# Mutating a nanobody against a Hyphomicrobiales integrase

The target is an integrase from Hyphomicrobiales, possibly a single domain of it.

Target sequence: MYDRAAIMKAAHRYAQTYKGRQWSYVYLLKHGLKKAWAEAKEGLTAQERRAAFIRDEIDALQFKTLRYDTITMRRRLETELASIAA

Starting nanobody (numbered sequentially, not by an antibody scheme): DVQLVESGGGLVQAGGSLRLSCAASGFNFGFYRMYWGRQAPGKGREWVSGISDGGFATAYASSVKGRFTISRDNAKNTLYLQMNNLKPEDTALYYCVKRYYYSTTPYRNDFDNYYWGQGTQVTVSS

Predicted starting complex, target first:
Amino acid sequence: MYDRAAIMKAAHRYAQTYKGRQWSYVYLLKHGLKKAWAEAKEGLTAQERRAAFIRDEIDALQFKTLRYDTITMRRRLETELASIAA
Amino acid sequence: DVQLVESGGGLVQAGGSLRLSCAASGFNFGFYRMYWGRQAPGKGREWVSGISDGGFATAYASSVKGRFTISRDNAKNTLYLQMNNLKPEDTALYYCVKRYYYSTTPYRNDFDNYYWGQGTQVTVSS
Repeated sequence: MYDRAAIMKAAHRYAQTYKGRQWSYVYLLKHGLKKAWAEAKEGLTAQERRAAFIRDEIDALQFKTLRYDTITMRRRLETELASIAA
Repeated sequence: DVQLVESGGGLVQAGGSLRLSCAASGFNFGFYRMYWGRQAPGKGREWVSGISDGGFATAYASSVKGRFTISRDNAKNTLYLQMNNLKPEDTALYYCVKRYYYSTTPYRNDFDNYYWGQGTQVTVSS
């Protein structure tokens, strides 16, 4: 019924996005699992979930740094998003 | 339909505080990064603050950092902005902002791919 491996992969990707000293990896993974399960229950495909994650990463670039390397990161993310969104 | 309804604005003296709220409906609020934006009279819109879907990452425009605090309550589908030490320069129409969930348009770091609420007026008298 649900692709549990894809759900777990999405939860780990979520935890990796926010890992740091403020929250334990387990705490972040729990939240990421809750989100991934909710998305799956709403009928989102793995591709739709990946696209949503990429859009969040692109949005986050405006807040992360003032260094020029974000231009390359943004372009790479936008290219992947375009290939998914057809 | 996506609805974002801001409240809590008003008239306040410089140095004062206000707390804005945004009631969200029509989408799964906990899936989305949320933002506050504002537009001062005669000026373009600007980003004020942003918060990740779980509240684990926040960011602020330099003009408000240390004075404003963004937060969210995903159980209540509500976004908040606590504004302290308000200045006349903070006078603006304040908007709750949400990104489109899915788009084929190449991402731009601007205002074109977002839902904006109706706005709540904040006026700071000197």

All structures and outcomes here are model predictions rather than experimental results.

## Trial 1

Q: Would dropping F56->L/R99->Y/Y102->V from the panel mean missing a better binder?

A: No, predicted binding declines. These mutations shrink aromatic side chains in the binder's CDR2 and CDR3 loops and remove a CDR3 charge. Neither design docks convincingly, so contacts cannot explain the difference. The start remains the current lead.

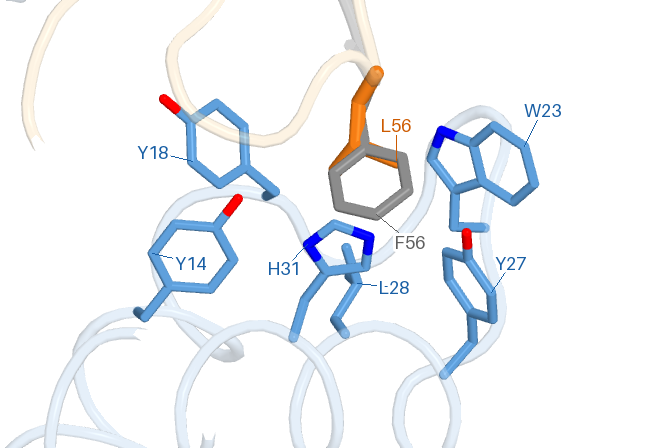
F56->L near target Y14, Y18 and W23, with the old side chain gray, the new one orange and target residues blue. Only one of the repeated predictions is pictured each time, with dashes for its possible hydrogen bonds; a bond that most other predictions lack is treated as absent in the text.

## Trial 2

Q: Is F31->Q/A57->D/S103->H/T105->G predicted to bind worse than the current lead?

A: No, far better, and a defined interface appears. In CDR1, Q31 hydrogen-bonds to target E42. In CDR2, D57 rests against target Y18 and forms a salt bridge with R21. In CDR3, H103 lies against target L44, E48 and A52, and both H103 and G105 make backbone hydrogen bonds to target R55. Charge pairing and glycine's flexibility may both help, though neither is isolated. All four mutations carry forward.

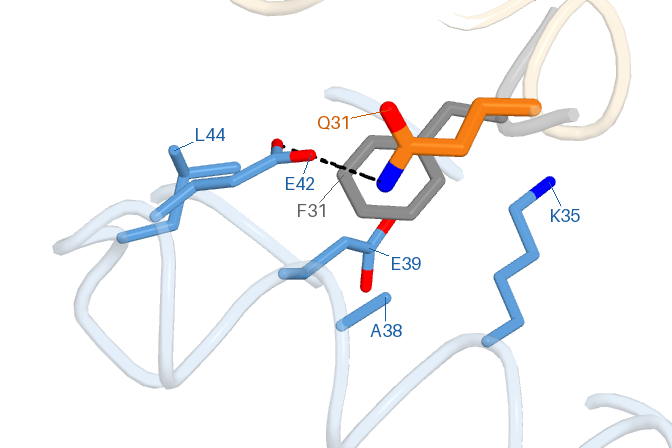
F31->Q beside target K35, A38, E39 and E42.

## Trial 3

Q: After T58->A/H103->Y/P106->T, does predicted binding go down?

A: Yes, sharply. Binder position 58 makes no lasting contact either way. Y103 leans on target R55 instead of the L44/E48/A52 patch, and positions 103 and 106 lose their backbone bonds to R55. Binder Y102 also leaves target E39. Losing the rigid proline may have reshaped CDR3.

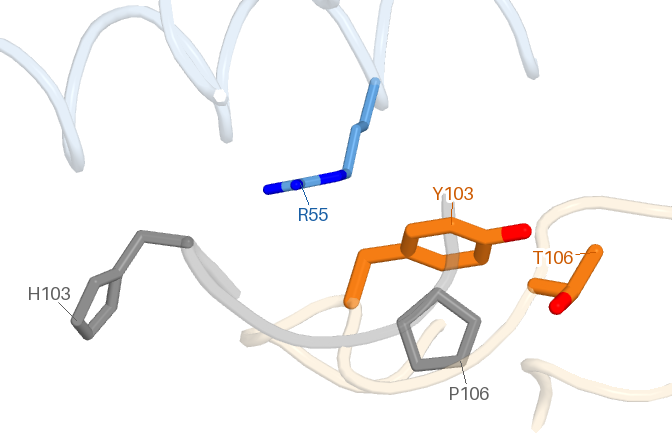
H103->Y/P106->T near target R55, with the old binder laid onto the new pose.

## Trial 4

Q: Does Q31->F/D57->P/H103->A/P106->A strengthen the modelled hold on the target?

A: No, it becomes much weaker, with no reliable placement. The mutations remove side chains that bonded to target E42, paired with R21 and covered the L44 patch, along with the CDR3 proline. Their separate costs cannot be told apart.

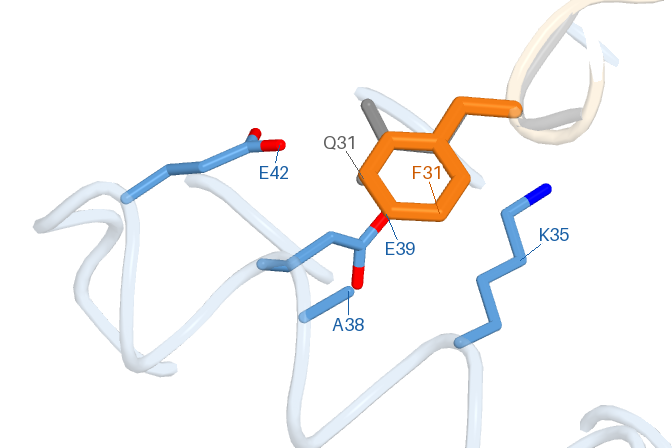
Q31->F near target K35, A38 and E42, with the variant laid onto the earlier design's pose.

## Trial 5

Q: Before ordering N28->Y/G54->S/H103->Q/Y107->D, should I expect better or worse binding than the current lead?

A: Far worse is the prediction, and the docking becomes uncertain. Binder N28 and G54 only grazed the target, whereas H103 covered the L44 patch and Y107 lay against target R55, I58, E78 and L81. A short, acidic aspartate seems a poor substitute for a ring beside hydrophobic residues and a glutamate.

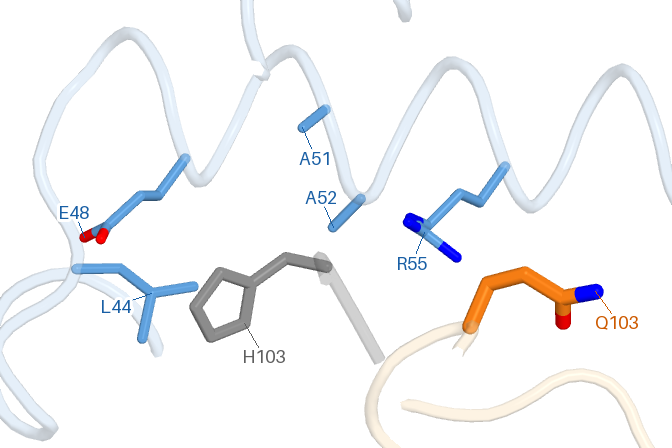
H103->Q near target L44, E48 and A52, with the variant laid onto the earlier design's pose.

## Trial 6

Q: Would I overlook a better binder by skipping R33->G/Y35->R/G105->F?

A: No, predicted binding falls steeply and no dependable pose remains. In CDR1, R33 had touched target D56 and A60, while Y35 hydrogen-bonded to target D59 and met F63. Arginine might suit D59 but lacks tyrosine's ring, and phenylalanine at binder 105 could strain the turn beside target R55.

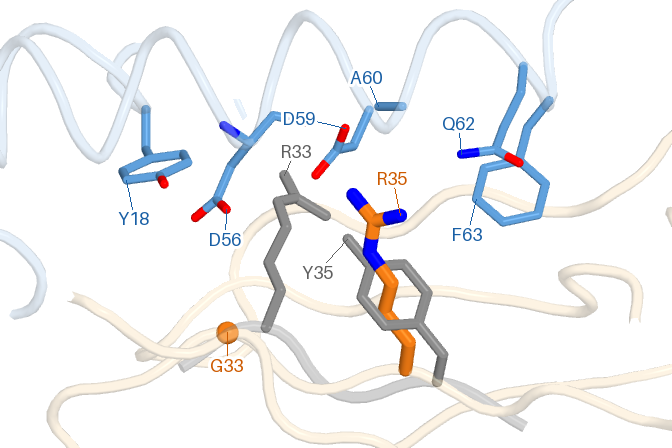
Y35->R/R33->G near target D56, D59, A60 and F63.

## Trial 7

Q: Is N28->T/Q31->Y/T104->A/N109->G a weaker binder than the current lead?

A: Yes, much weaker in the model, which cannot place it with confidence. Binder N28 and Q31 had met target E42, T104 made a backbone bond to target R55, and N109 touched target Q62. Disturbing CDR1 and CDR3 together leaves the cause unresolved.

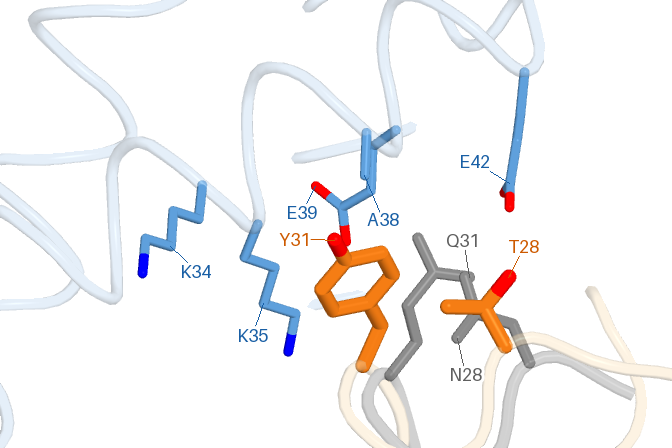
Q31->Y/N28->T near target K35, A38 and E42.

## Trial 8

Q: Does computed binding decrease with G30->E/Q31->F/H103->A?

A: Yes, it goes down despite new contacts. Binder E30 gains a salt bridge to target K34, and F31 trades the E42 hydrogen bond for contact with target H31, K34, K35 and A38. A103 keeps its backbone bond to target R55 but no longer covers L44, E48 and A52. Binder R99 also loses its salt bridge to target D56. The exposed patch may outweigh the gains.

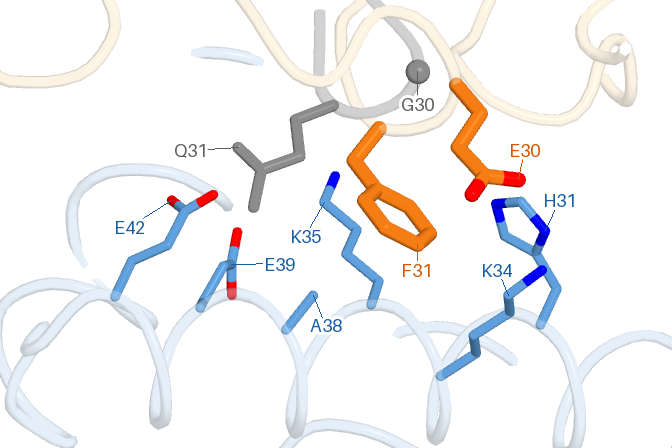
Q31->F/G30->E beside target H31, K34, K35 and A38.

## Trial 9

Q: Does F56->E/A59->Y/T104->Y tighten the predicted grip?

A: No, it loosens greatly, leaving no credible docking. Binder F56 had nestled among target Y14, Y18, W23, Y27, L28 and H31, a largely aromatic pocket where burying a charge is probably costly. The new tyrosines also add bulk where binder A59 met target F63 and T104 met target R55.

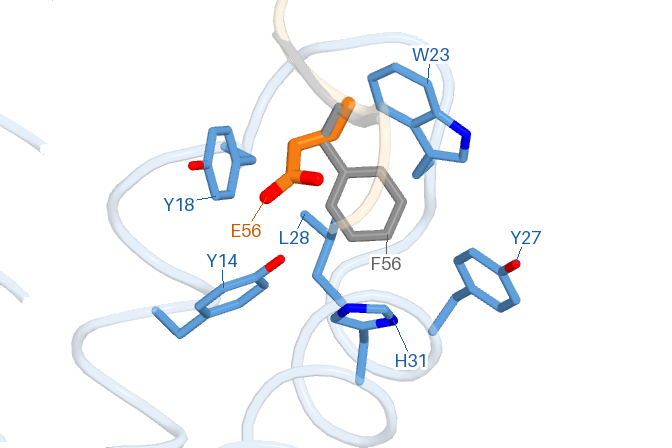
F56->E near target Y14, Y18, W23 and Y27, with the variant laid onto the earlier design's pose.

## Trial 10

Q: If I order Q31->F/R33->G/D53->S, is it expected to bind better or worse?

A: Far worse. Binder F31 settles against target A38, E39 and E42, but G33 abandons target D56 and A60. Binder D53 had hydrogen-bonded to target Y14 and formed a salt bridge with K35; neutral serine merely brushes K35. CDR3 also loses contacts with target R55 and E78. The two deleted charges plausibly helped position the loops.

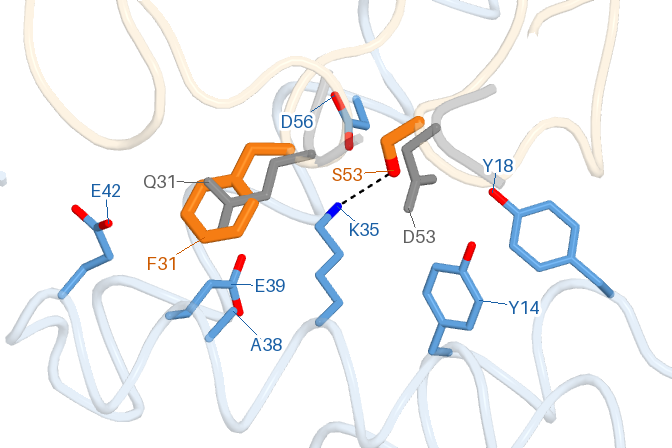
Q31->F/D53->S near target Y14, K35, E39 and E42.

## Trial 11

Q: Does leaving out H103->A/T104->A/P106->A sacrifice a better binder?

A: No, modelled binding drops heavily. All three binder positions lose their backbone bonds to target R55, and binder Y35 loses its bond to target D59. Alanine retains a backbone, so the original side chains probably held this loop in a bonding shape.

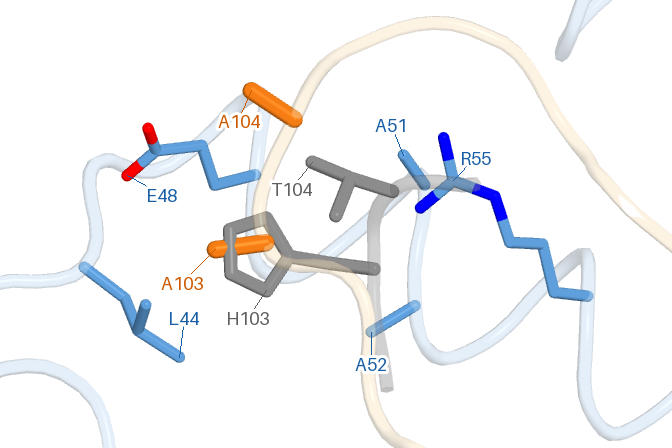
H103->A/T104->A near target L44, E48, A52 and R55.

## Trial 12

Q: Is Q31->F/H103->P/P106->S computed to bind less well than the current lead?

A: Yes, by a wide margin. Binder F31 finds target K34, K35 and A38, but positions 103 and 106 disengage from the target, R55 included, and binder Y102 leaves target E39. Moving the proline likely distorts CDR3.

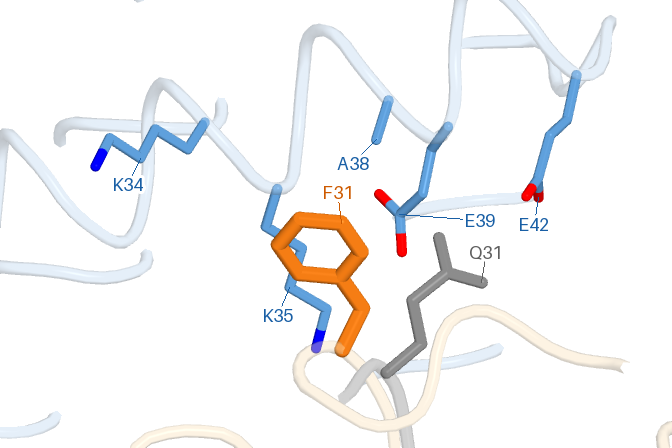
Q31->F beside target K34, K35 and A38.

## Trial 13

Q: After Q31->F/Y100->K/H103->Y, does predicted binding fall?

A: No, it rises greatly. Binder F31 spreads over target K35, A38, E39 and E42, with a backbone bond to K35. Y103 keeps histidine's contacts with target L44, E48, A52 and R55, perhaps covering them better with its larger ring. Binder R33 replaces R99 in pairing with target D56, and binder Y35 gains a bond to target Q62. K100, like the tyrosine before it, makes no stable contact, so contacts do not explain its role.

F31 and Y103 each appeared in losing variants, which suggests that their value depends on accompanying residues. All three mutations enter the current lead.

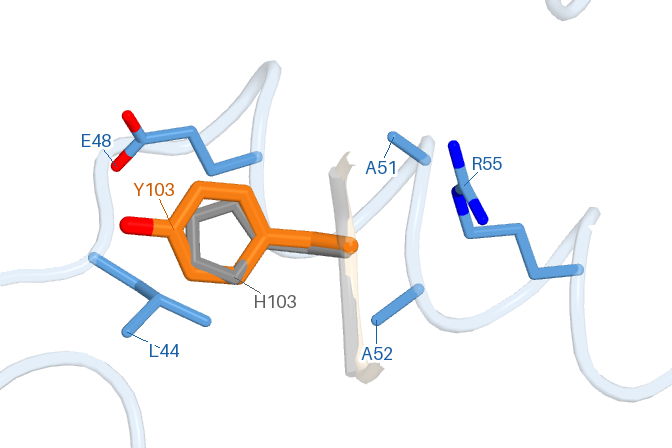
H103->Y beside target L44, E48, A52 and R55.

## Trial 14

Q: Does S52->D/Y103->F/P106->D strengthen binding in the model?

A: No, it weakens drastically and the placement becomes unreliable. Binder S52 had rested on target Y18, and Y103 and P106 bonded to target R55. Phenylalanine removes only a hydroxyl, so the new charges and the missing proline are likelier causes, though none is tested alone.

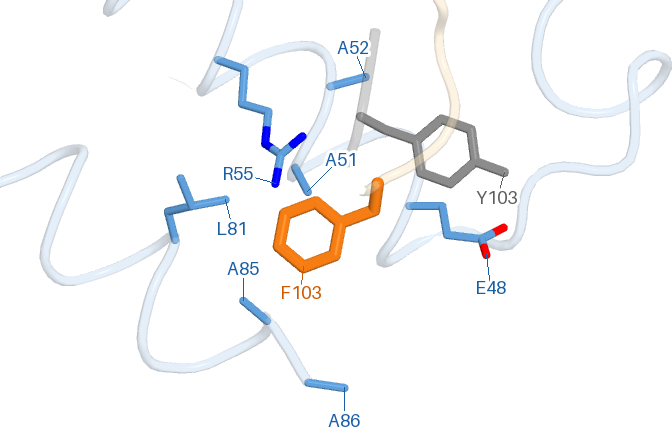
Y103->F near target E48, A51, A52 and R55.

## Trial 15

Q: Is G54->S/F56->W/Y102->N/Y114->K worth ordering on predicted binding?

A: No, it fares far worse, with no settled pose. Tryptophan may overfill the target pocket that held binder F56, with serine adding bulk nearby. In CDR3, Y102 had hydrogen-bonded to target K35 and E39, and Y114 to target D59 and Q62. Both replacements stay polar but surrender a ring's contact surface.

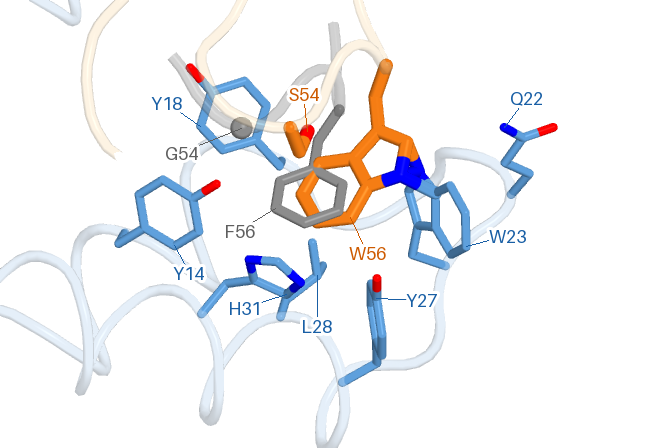
F56->W/G54->S near target Y14, Y18, W23 and Y27.

## Trial 16

Q: Would discarding Y102->E/Y103->W/P106->K/N109->D cost me a better binder?

A: No, predicted binding declines steeply. Binder E102 gains a backbone bond to target R55 but gives up K35, E39, L44 and A52. W103 shifts onto target E48 and A51, and K106 only skims R55. Binder D109 trades target Q62 for a salt bridge with R74, which apparently cannot repay the rearrangement of CDR3.

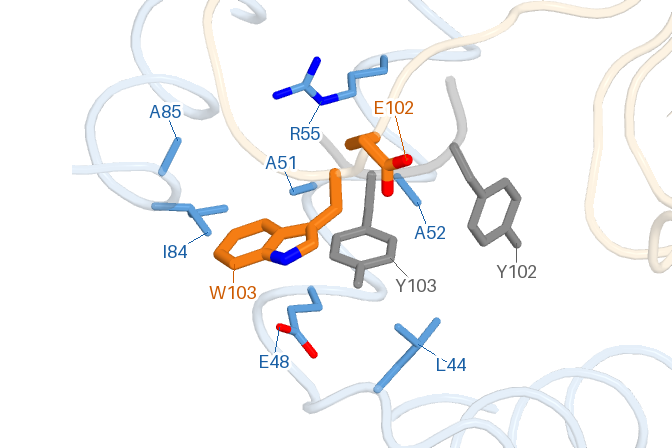
Y103->W/Y102->E near target L44, E48, A51 and R55.

## What this target wants from a binder

The best design comes from trial 13. It differs from the start by A57->D/Y100->K/S103->Y/T105->G, with position 31 back at phenylalanine. It is predicted to bind far better than the start, through a confidently modelled interface.

Final sequence: DVQLVESGGGLVQAGGSLRLSCAASGFNFGFYRMYWGRQAPGKGREWVSGISDGGFDTAYASSVKGRFTISRDNAKNTLYLQMNNLKPEDTALYYCVKRKYYYTGPYRNDFDNYYWGQGTQVTVSS

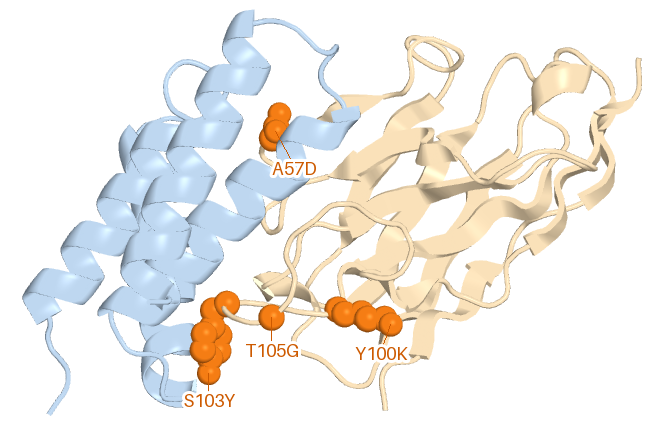
The whole final complex, with the target pale blue, the binder pale orange and side chains that differ from the start as orange spheres.

Because mutations came in groups, single-position preferences are inferences. In CDR2, the predictions favor phenylalanine at binder 56 for the target's aromatic pocket, flanked by acidic D53 and D57 pairing with target K35 and R21.

In CDR3, they favor tyrosines at 102 and 103 over the target's L44/A52 patch, at 107 against target I58 and L81, and at 114 bonding to target D59 and Q62. Binder residues 103 to 106 hold target R55 through backbone bonds, apparently supported by T104, G105 and P106.

In CDR1, they favor F31 along the target helix from K35 to E42, positive R33 opposite target D56, and aromatic Y35 which, with framework W47, meets target Q62 and F63.

The predictions argue against replacing binder P106, as every variant that did so fared far worse. They also discourage resizing or charging F56, stripping the charge from R33 or D53, and giving up aromatic contacts even when a new salt bridge forms elsewhere.